# Minibinder side chains at an ASCH domain surface

This site asks a binder to cover hydrophobic and aromatic side chains while accommodating the acidic groups around them, which are costly to remove from water without a polar partner. The target is an ASCH domain-containing protein from Marinifilaceae, and the binder is an 86-residue minibinder that meets it with helices 2 and 3. All structures and binding outcomes here come from computation, not experiment.

Target sequence: MSQIHFHSDFYEAIKNGNKIQTARVDEPAPQLGKGEAIFDDKPSIEIQITKVIHKRFEELTIEEIKKDGFDSKEELWSVLLGFYPDLKQTDHLMLIEFSTIKTD

Starting binder: MSDRERARAAARELMGILADLEAKGPYMTVDELARSILEFAESIRQGMKSLSPKSARKLKEKAQFYLMLVIRAILRRKRELAAAAQ

Folding the sequences together gives this model.
């Protein structure tokens, strides 16, 4: 069972299903299947990890960008550059796609 | 000065830089904005140097999150300005 750490300010977006993907740099790939989104100051959210792919930032589609919770490639790039100042557009990202397991 | 007081001081400095970036960013070129983002990342590293590992991680996470909000606001404003110039 994999645990994925997110900044607590993403809690509502993940809980609501508005963020279903995260892009990571230089991290081990999680296993597919049942996992947890974990936060410092919020309850964990049970997730299903459905897809893990590696592709260059320049190859991202608008659909993948929107899954991450962003409206444009420029927006995602600017945010990624803030998190990873050495990142280049030809660098590979690991895209982890997941779904939130809702309880009624 | 305590770790908590140093962390608060670092956070205040970083928030000031972000406020300035938000005000100026809509009028920056793409290259200027990228350079400002990289300079802010360096400011985060400087603010972390004198902090405990836990406080440094919290400072970095908060600063990066607020940077994301500022970037989103800047890009929205740039689109508004471009539309007004039509």
């Amino acid at each position: 069972m994999s645990q994925i750490h997110f900044h607590s300010d993403f809690y509502e977006a993940i809980k609501n299903g508005n963020k279903i993907q995260t892009a990571r740099v230089d991290e081990p790939a999680p296993q597919l299947g049942k996992g947890e989104a974990i936060f410092d100051d919020k309850p964990s959210i049970e997730i299903q990890i459905t897809k893990v792919i590696h592709k260059r930032f320049e190859e991202l589609t608008i659909e993948e960008i929107k899954k991450d919770g962003f409206d444009s490639k420029e927006e995602l790039w600017s945010v990624l550059l803030g998190f990873y100042p050495d990142l280049k557009q030809t660098d590979h990202l690991m895209l982890i796609e997941f779904s939130t397991i809702k309880t009624d | 000065m305590s770790d908590r007081e140093r962390a608060r001081a670092a956070a205040r400095e970083l928030m000031g830089i972000l406020a300035d970036l938000e005000a100026k960013g809509p009028y920056m070129t793409v290259d200027e904005l990228a350079r400002s983002i990289l300079e802010f990342a360096e400011s985060i590293r400087q603010g972390m140097k004198s902090l405990s590992p836990k406080s440094a991680r919290k400072l970095k996470e908060k600063a990066q999150f607020y940077l994301m909000l500022v970037i989103r606001a800047i890009l929205r404003r740039k689109r508004e300005l471009a539309a007004a110039a039509q």

Each variant alters the current lead, initially the starting binder, and its changes carry forward only if it takes the lead.

1. p.Phe65Arg replaces a helix 3 ring that rests against target His7 and Asp9. Predicted binding is down against the current lead. The arginine has no well-defined placement, suggesting that a flexible cation fits this patch poorly despite the nearby acid.

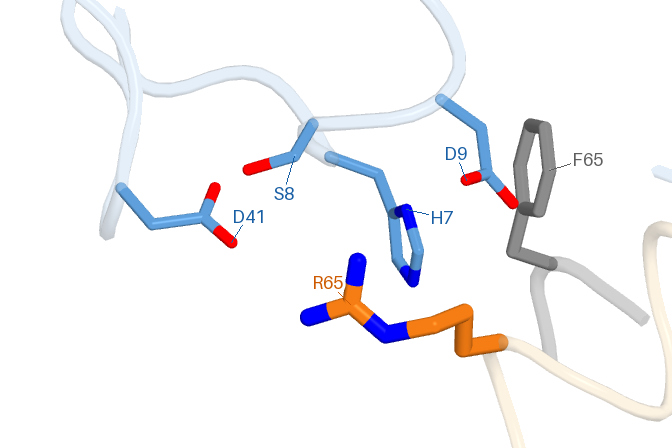
Binder p.Phe65Arg near target His7, Ser8, Asp9 and Asp41, with the old side chain gray, the new one orange and target residues blue. Here and below, any dashes link polar atoms that lie close in one sampled model; the text follows the consensus of the predictions, so the two can differ.

2. p.Lys62Asp reverses a helix 3 charge that pairs with target Asp9. Modelled binding is far superior, and the variant becomes the current lead. Asp62 hydrogen-bonds to target His7, binder Glu61 leaves that histidine, and binder Leu67 reaches target Gly82. The new bond and shifted packing probably outweigh the lost salt bridge.

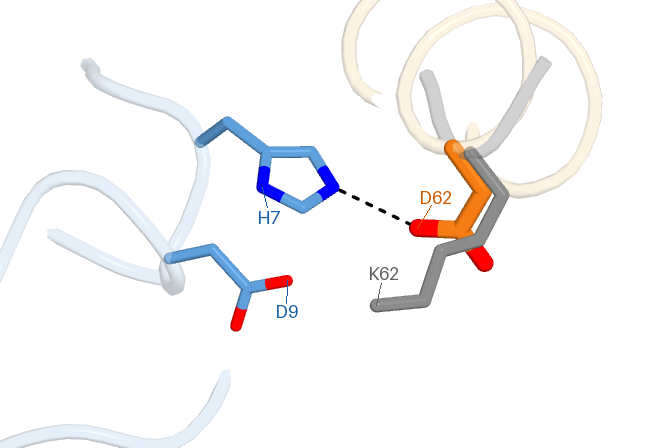
Binder p.Lys62Asp beside target His7 and Asp9.

3. p.Ala34Asn/p.Leu75Phe changes a helix 2 alanine that grazes target Leu81 and a helix 3 leucine lying against target Glu74 and Glu75. The predicted outcome is an improvement, and both changes carry forward. Asn34 hydrogen-bonds to target Ser78 and contacts Leu81, while Phe75 covers Ser78 as well as both glutamates. Among other shifts, binder Tyr66 gains a hydrogen bond to target Asp9. Fuller coverage of the target helix may explain the gain, but neither change can be credited alone.

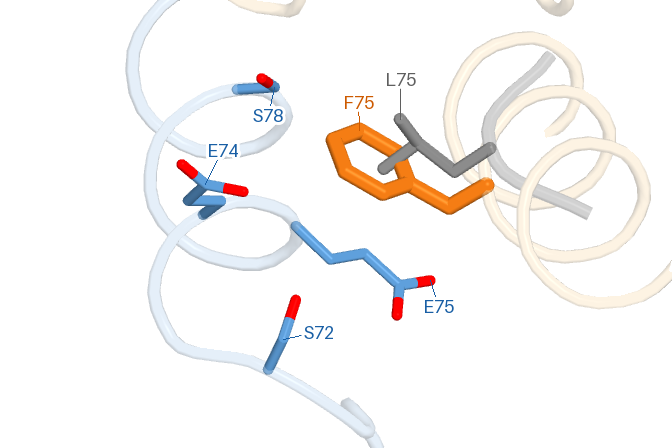
Binder p.Leu75Phe with target Ser72, Glu74, Glu75 and Ser78.

4. p.Arg57Lys alters the helix 3 salt-bridge partner of target Asp40. Computed binding is down against the current lead. Lys57 finds no stable contact, and binder Asp62 and Tyr66 lose their hydrogen bonds. Positive charge alone seems insufficient without arginine's reach and forked guanidinium group.

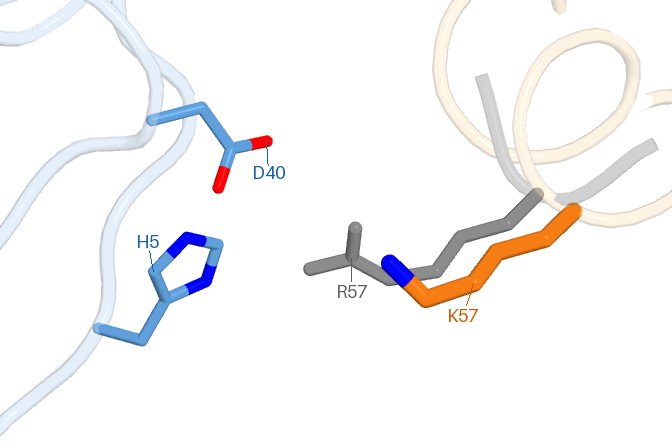
Binder p.Arg57Lys near target His5 and Asp40.

5. p.Phe65Asn/p.Ile71Leu changes two helix 3 residues: the ring now touching target His7, Asp9 and Phe10, and an isoleucine against target Ser78 and Val79. Predicted binding is about level with the current lead. Leu71 keeps both contacts, while Asn65 keeps only His7. Binder Arg57 and Asp62 lose their polar links, but new packing by binder Leu38, Met68 and Leu69 may compensate.

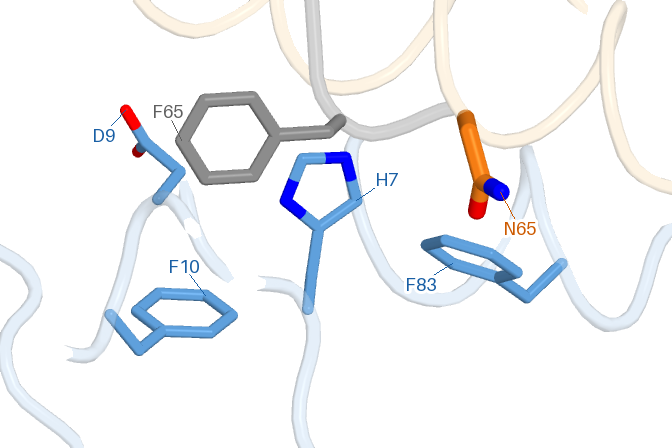
Binder p.Phe65Asn with target His7, Asp9, Phe10 and Phe83.

6. p.Arg57Asn puts a short, neutral amide in place of the arginine paired with target Asp40. The modelled outcome is a loss. Asn57 holds no lasting contact, and the hydrogen bonds from binder Asp62 and Tyr66 disappear again. Together with the lysine result, this suggests that arginine's bridge steadies the neighbouring polar contacts.

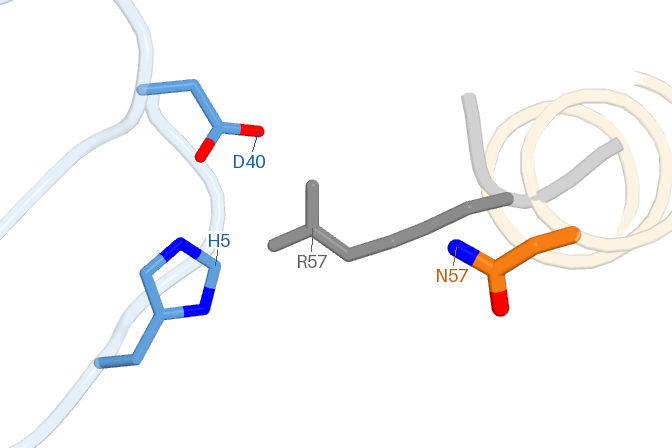
Binder p.Arg57Asn near target His5 and Asp40.

7. p.Ile37Gly/p.Leu38Tyr changes helix 2, where the isoleucine touches target Ser78 and Leu81 and the leucine touches target Pro85. Predicted binding is flat against the current lead. Gly37 only brushes target Leu81 and Gly82, Tyr38 stays on Pro85, and binder Arg72 loses its salt bridge to target Glu75. The larger ring might offset these losses, but the contacts give no clear explanation.

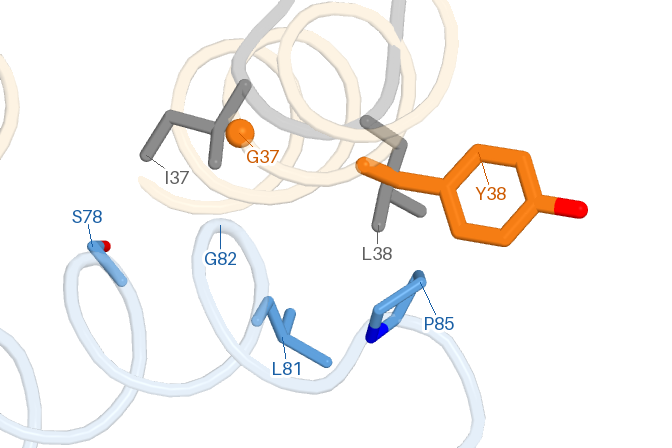
Binder p.Ile37Gly/p.Leu38Tyr with target Ser78, Leu81, Gly82 and Pro85.

8. p.Leu67His replaces the helix 3 leucine lying over target Gly82. Set against the current lead, its computed binding is inferior. His67 hardly reaches the glycine, and binder Arg57 and Tyr66 lose their polar links. Glycine leaves the target backbone exposed, and leucine probably covers it better than a polar ring does.

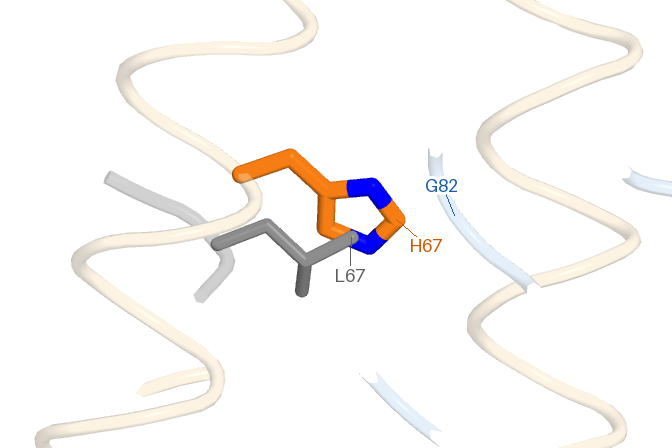
Binder p.Leu67His beside target Gly82.

9. p.Gln64Leu removes a helix 3 amide that rests on target Phe83 and hydrogen-bonds to its backbone. The predicted outcome is essentially no change. Leu64 still contacts Phe83 without the bond, so hydrophobic packing may be a fair exchange here.

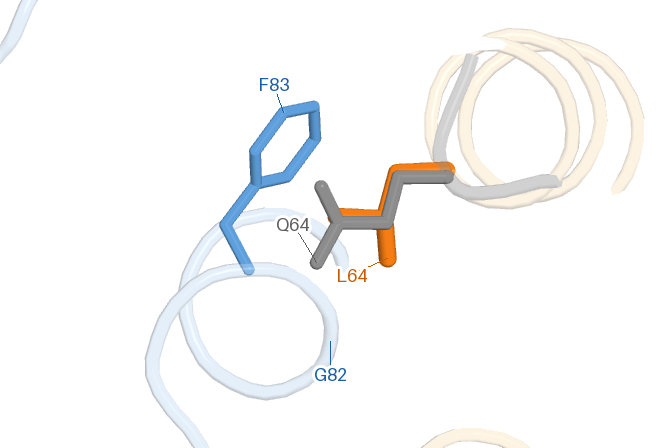
Binder p.Gln64Leu with target Gly82 and Phe83.

10. p.Ile71Pro changes the helix 3 residue seated on target Ser78 and Val79. Modelled binding is sharply down against the current lead. Pro71 touches the same pair, but binder Arg57 and Asp62 lose their links farther along the helix. Proline lacks the backbone NH needed for helical hydrogen bonding, so it probably distorts the binding face.

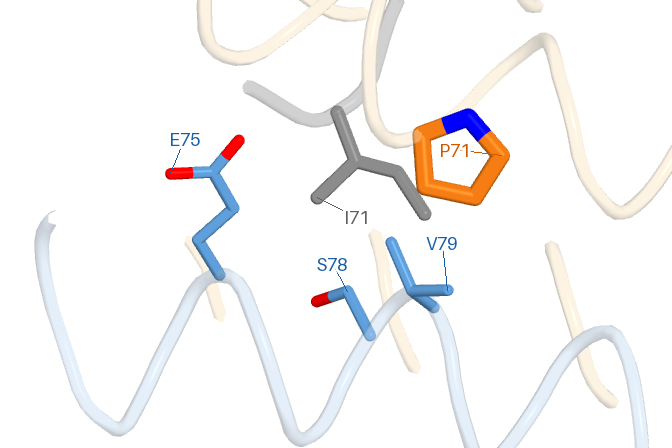
Binder p.Ile71Pro near target Glu75, Ser78 and Val79.

11. p.Met68Ser shortens a helix 3 side chain nestled among target Phe10, Val79 and Phe83. The variant's predicted binding is inferior to the current lead's. Ser68 retains only Phe83, and the polar links from binder Arg57, Asp62 and Tyr66 are lost. A small hydroxyl side chain likely leaves this hydrophobic cluster underfilled.

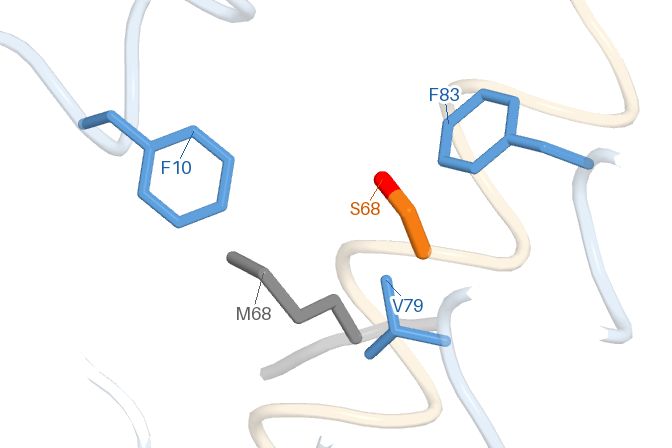
Binder p.Met68Ser with target Phe10, Val79 and Phe83.

12. p.Gln64Met/p.Phe75Ser replaces the glutamine bonded to target Phe83 and the ring spanning target Glu74, Glu75 and Ser78. The computed outcome is a large loss. Met64 touches target Gly82 and Phe83, Ser75 keeps only Glu75, and binder Ile37 and Ala41 lose contacts. Since leucine is tolerated at binder position 64, removing the ring is the likelier cause, although that change is not tested alone.

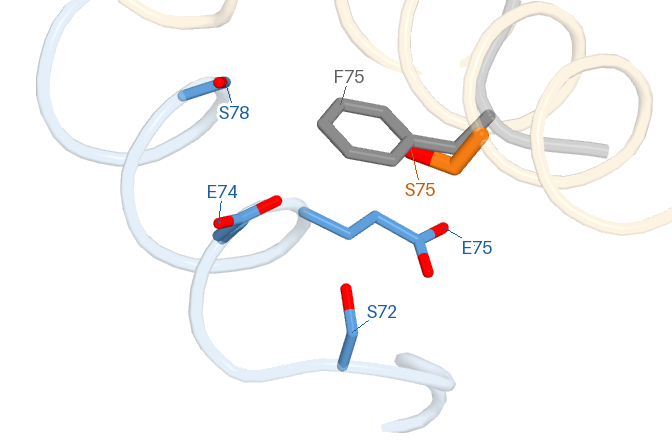
Binder p.Phe75Ser with target Ser72, Glu74, Glu75 and Ser78.

13. p.Leu38Lys places a charge where helix 2 meets target Pro85. Predicted binding is flat against the current lead. Lys38 lies against target Leu81 instead, its hydrocarbon stem presumably standing in for leucine.

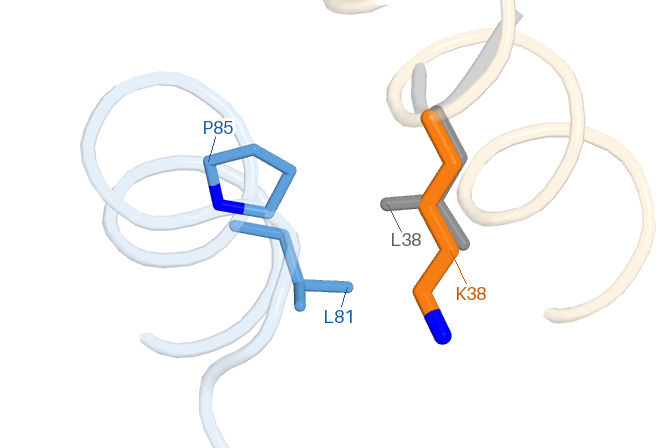
Binder p.Leu38Lys near target Leu81 and Pro85.

14. p.Glu61Asn neutralizes a helix 3 acid close to the like-charged target Asp40. Modelled binding is inferior to the current lead's. Asn61 only skims target His7, and binder Tyr66 loses its bond to target Asp9. That loss may outweigh any relief of repulsion, though the contacts do not settle the cause.

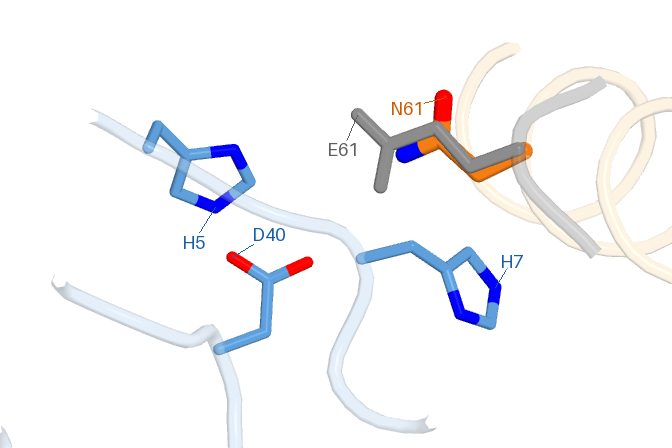
Binder p.Glu61Asn with target His5, His7 and Asp40.

15. p.Arg72Lys swaps a helix 3 cation that hydrogen-bonds to the backbone of target Gly69, touches Phe70 and pairs with Glu75. The predicted outcome is an improvement, and the variant becomes the current lead. Lys72 makes the same contacts, which leaves the gain unexplained; its slimmer tip may simply fit more easily.

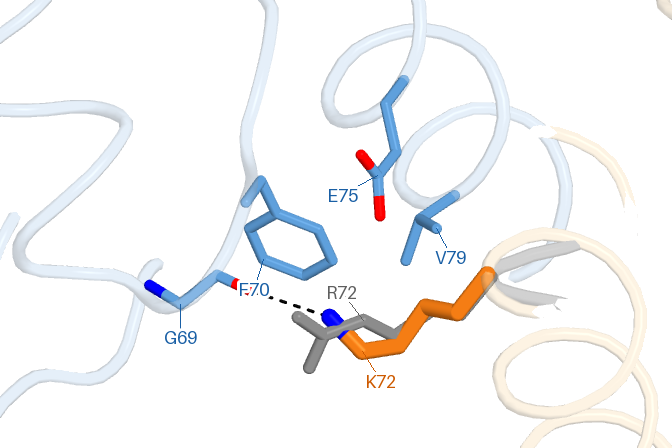
Binder p.Arg72Lys with target Gly69, Phe70, Glu75 and Val79.

16. p.Arg79Asn removes a helix 3 cation that forms salt bridges with target Asp71 and Glu75. Computed binding is flat, and the current lead stays. Asn79 has no persistent contact, suggesting that these bridges barely repay the cost of shedding water.

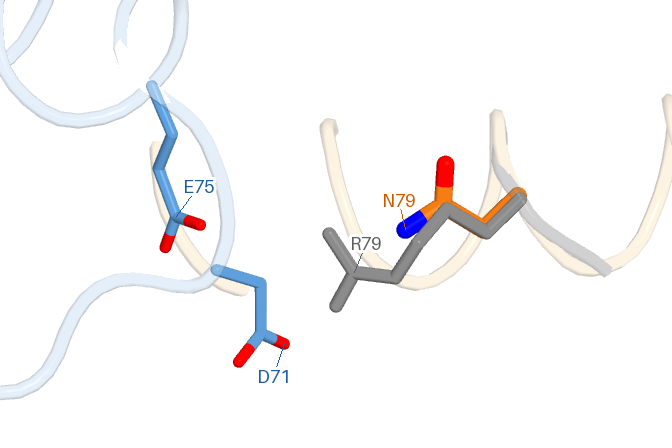
Binder p.Arg79Asn near target Asp71 and Glu75.

The best design overall is variant 15, carrying p.Ala34Asn/p.Lys62Asp/p.Arg72Lys/p.Leu75Phe. Its interface is confidently modelled, and its predicted binding is far better than the starting binder's.

Final binder: MSDRERARAAARELMGILADLEAKGPYMTVDELNRSILEFAESIRQGMKSLSPKSARKLKEDAQFYLMLVIKAIFRRKRELAAAAQ

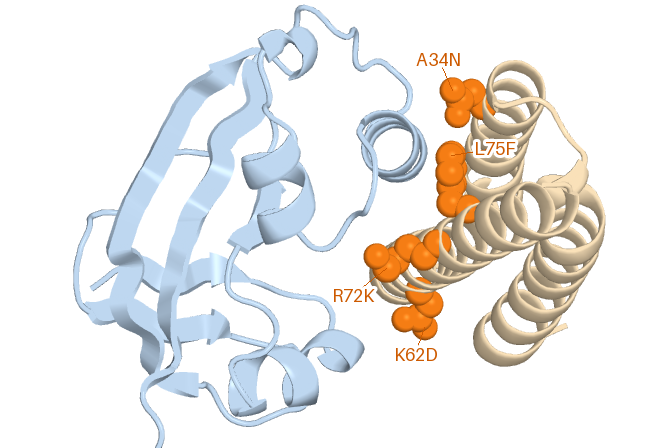
The final complex, with the target pale blue, the binder pale orange and side chains that differ from the start as orange spheres.

The predictions favor an unbroken binder helix 3 with substantial nonpolar side chains: Met68 against target Phe10, Val79 and Phe83, Leu67 over target Gly82, and an aliphatic residue at 71. Binder Phe75 and Asn34 are favored together around target Ser78. The preferred polar pairings are specific: binder Arg57 with target Asp40, Asp62 with target His7, and Lys72 with target Gly69 and Glu75. Binder positions 38, 64 and 79 appear more tolerant.

On the binder, the predictions argue against proline at 71, serine at 68 and probably 75, histidine at 67, arginine at 65, asparagine at 61 and shorter side chains at 57. Although the site is acidic, they reward fit and well-placed polar groups over added positive charge.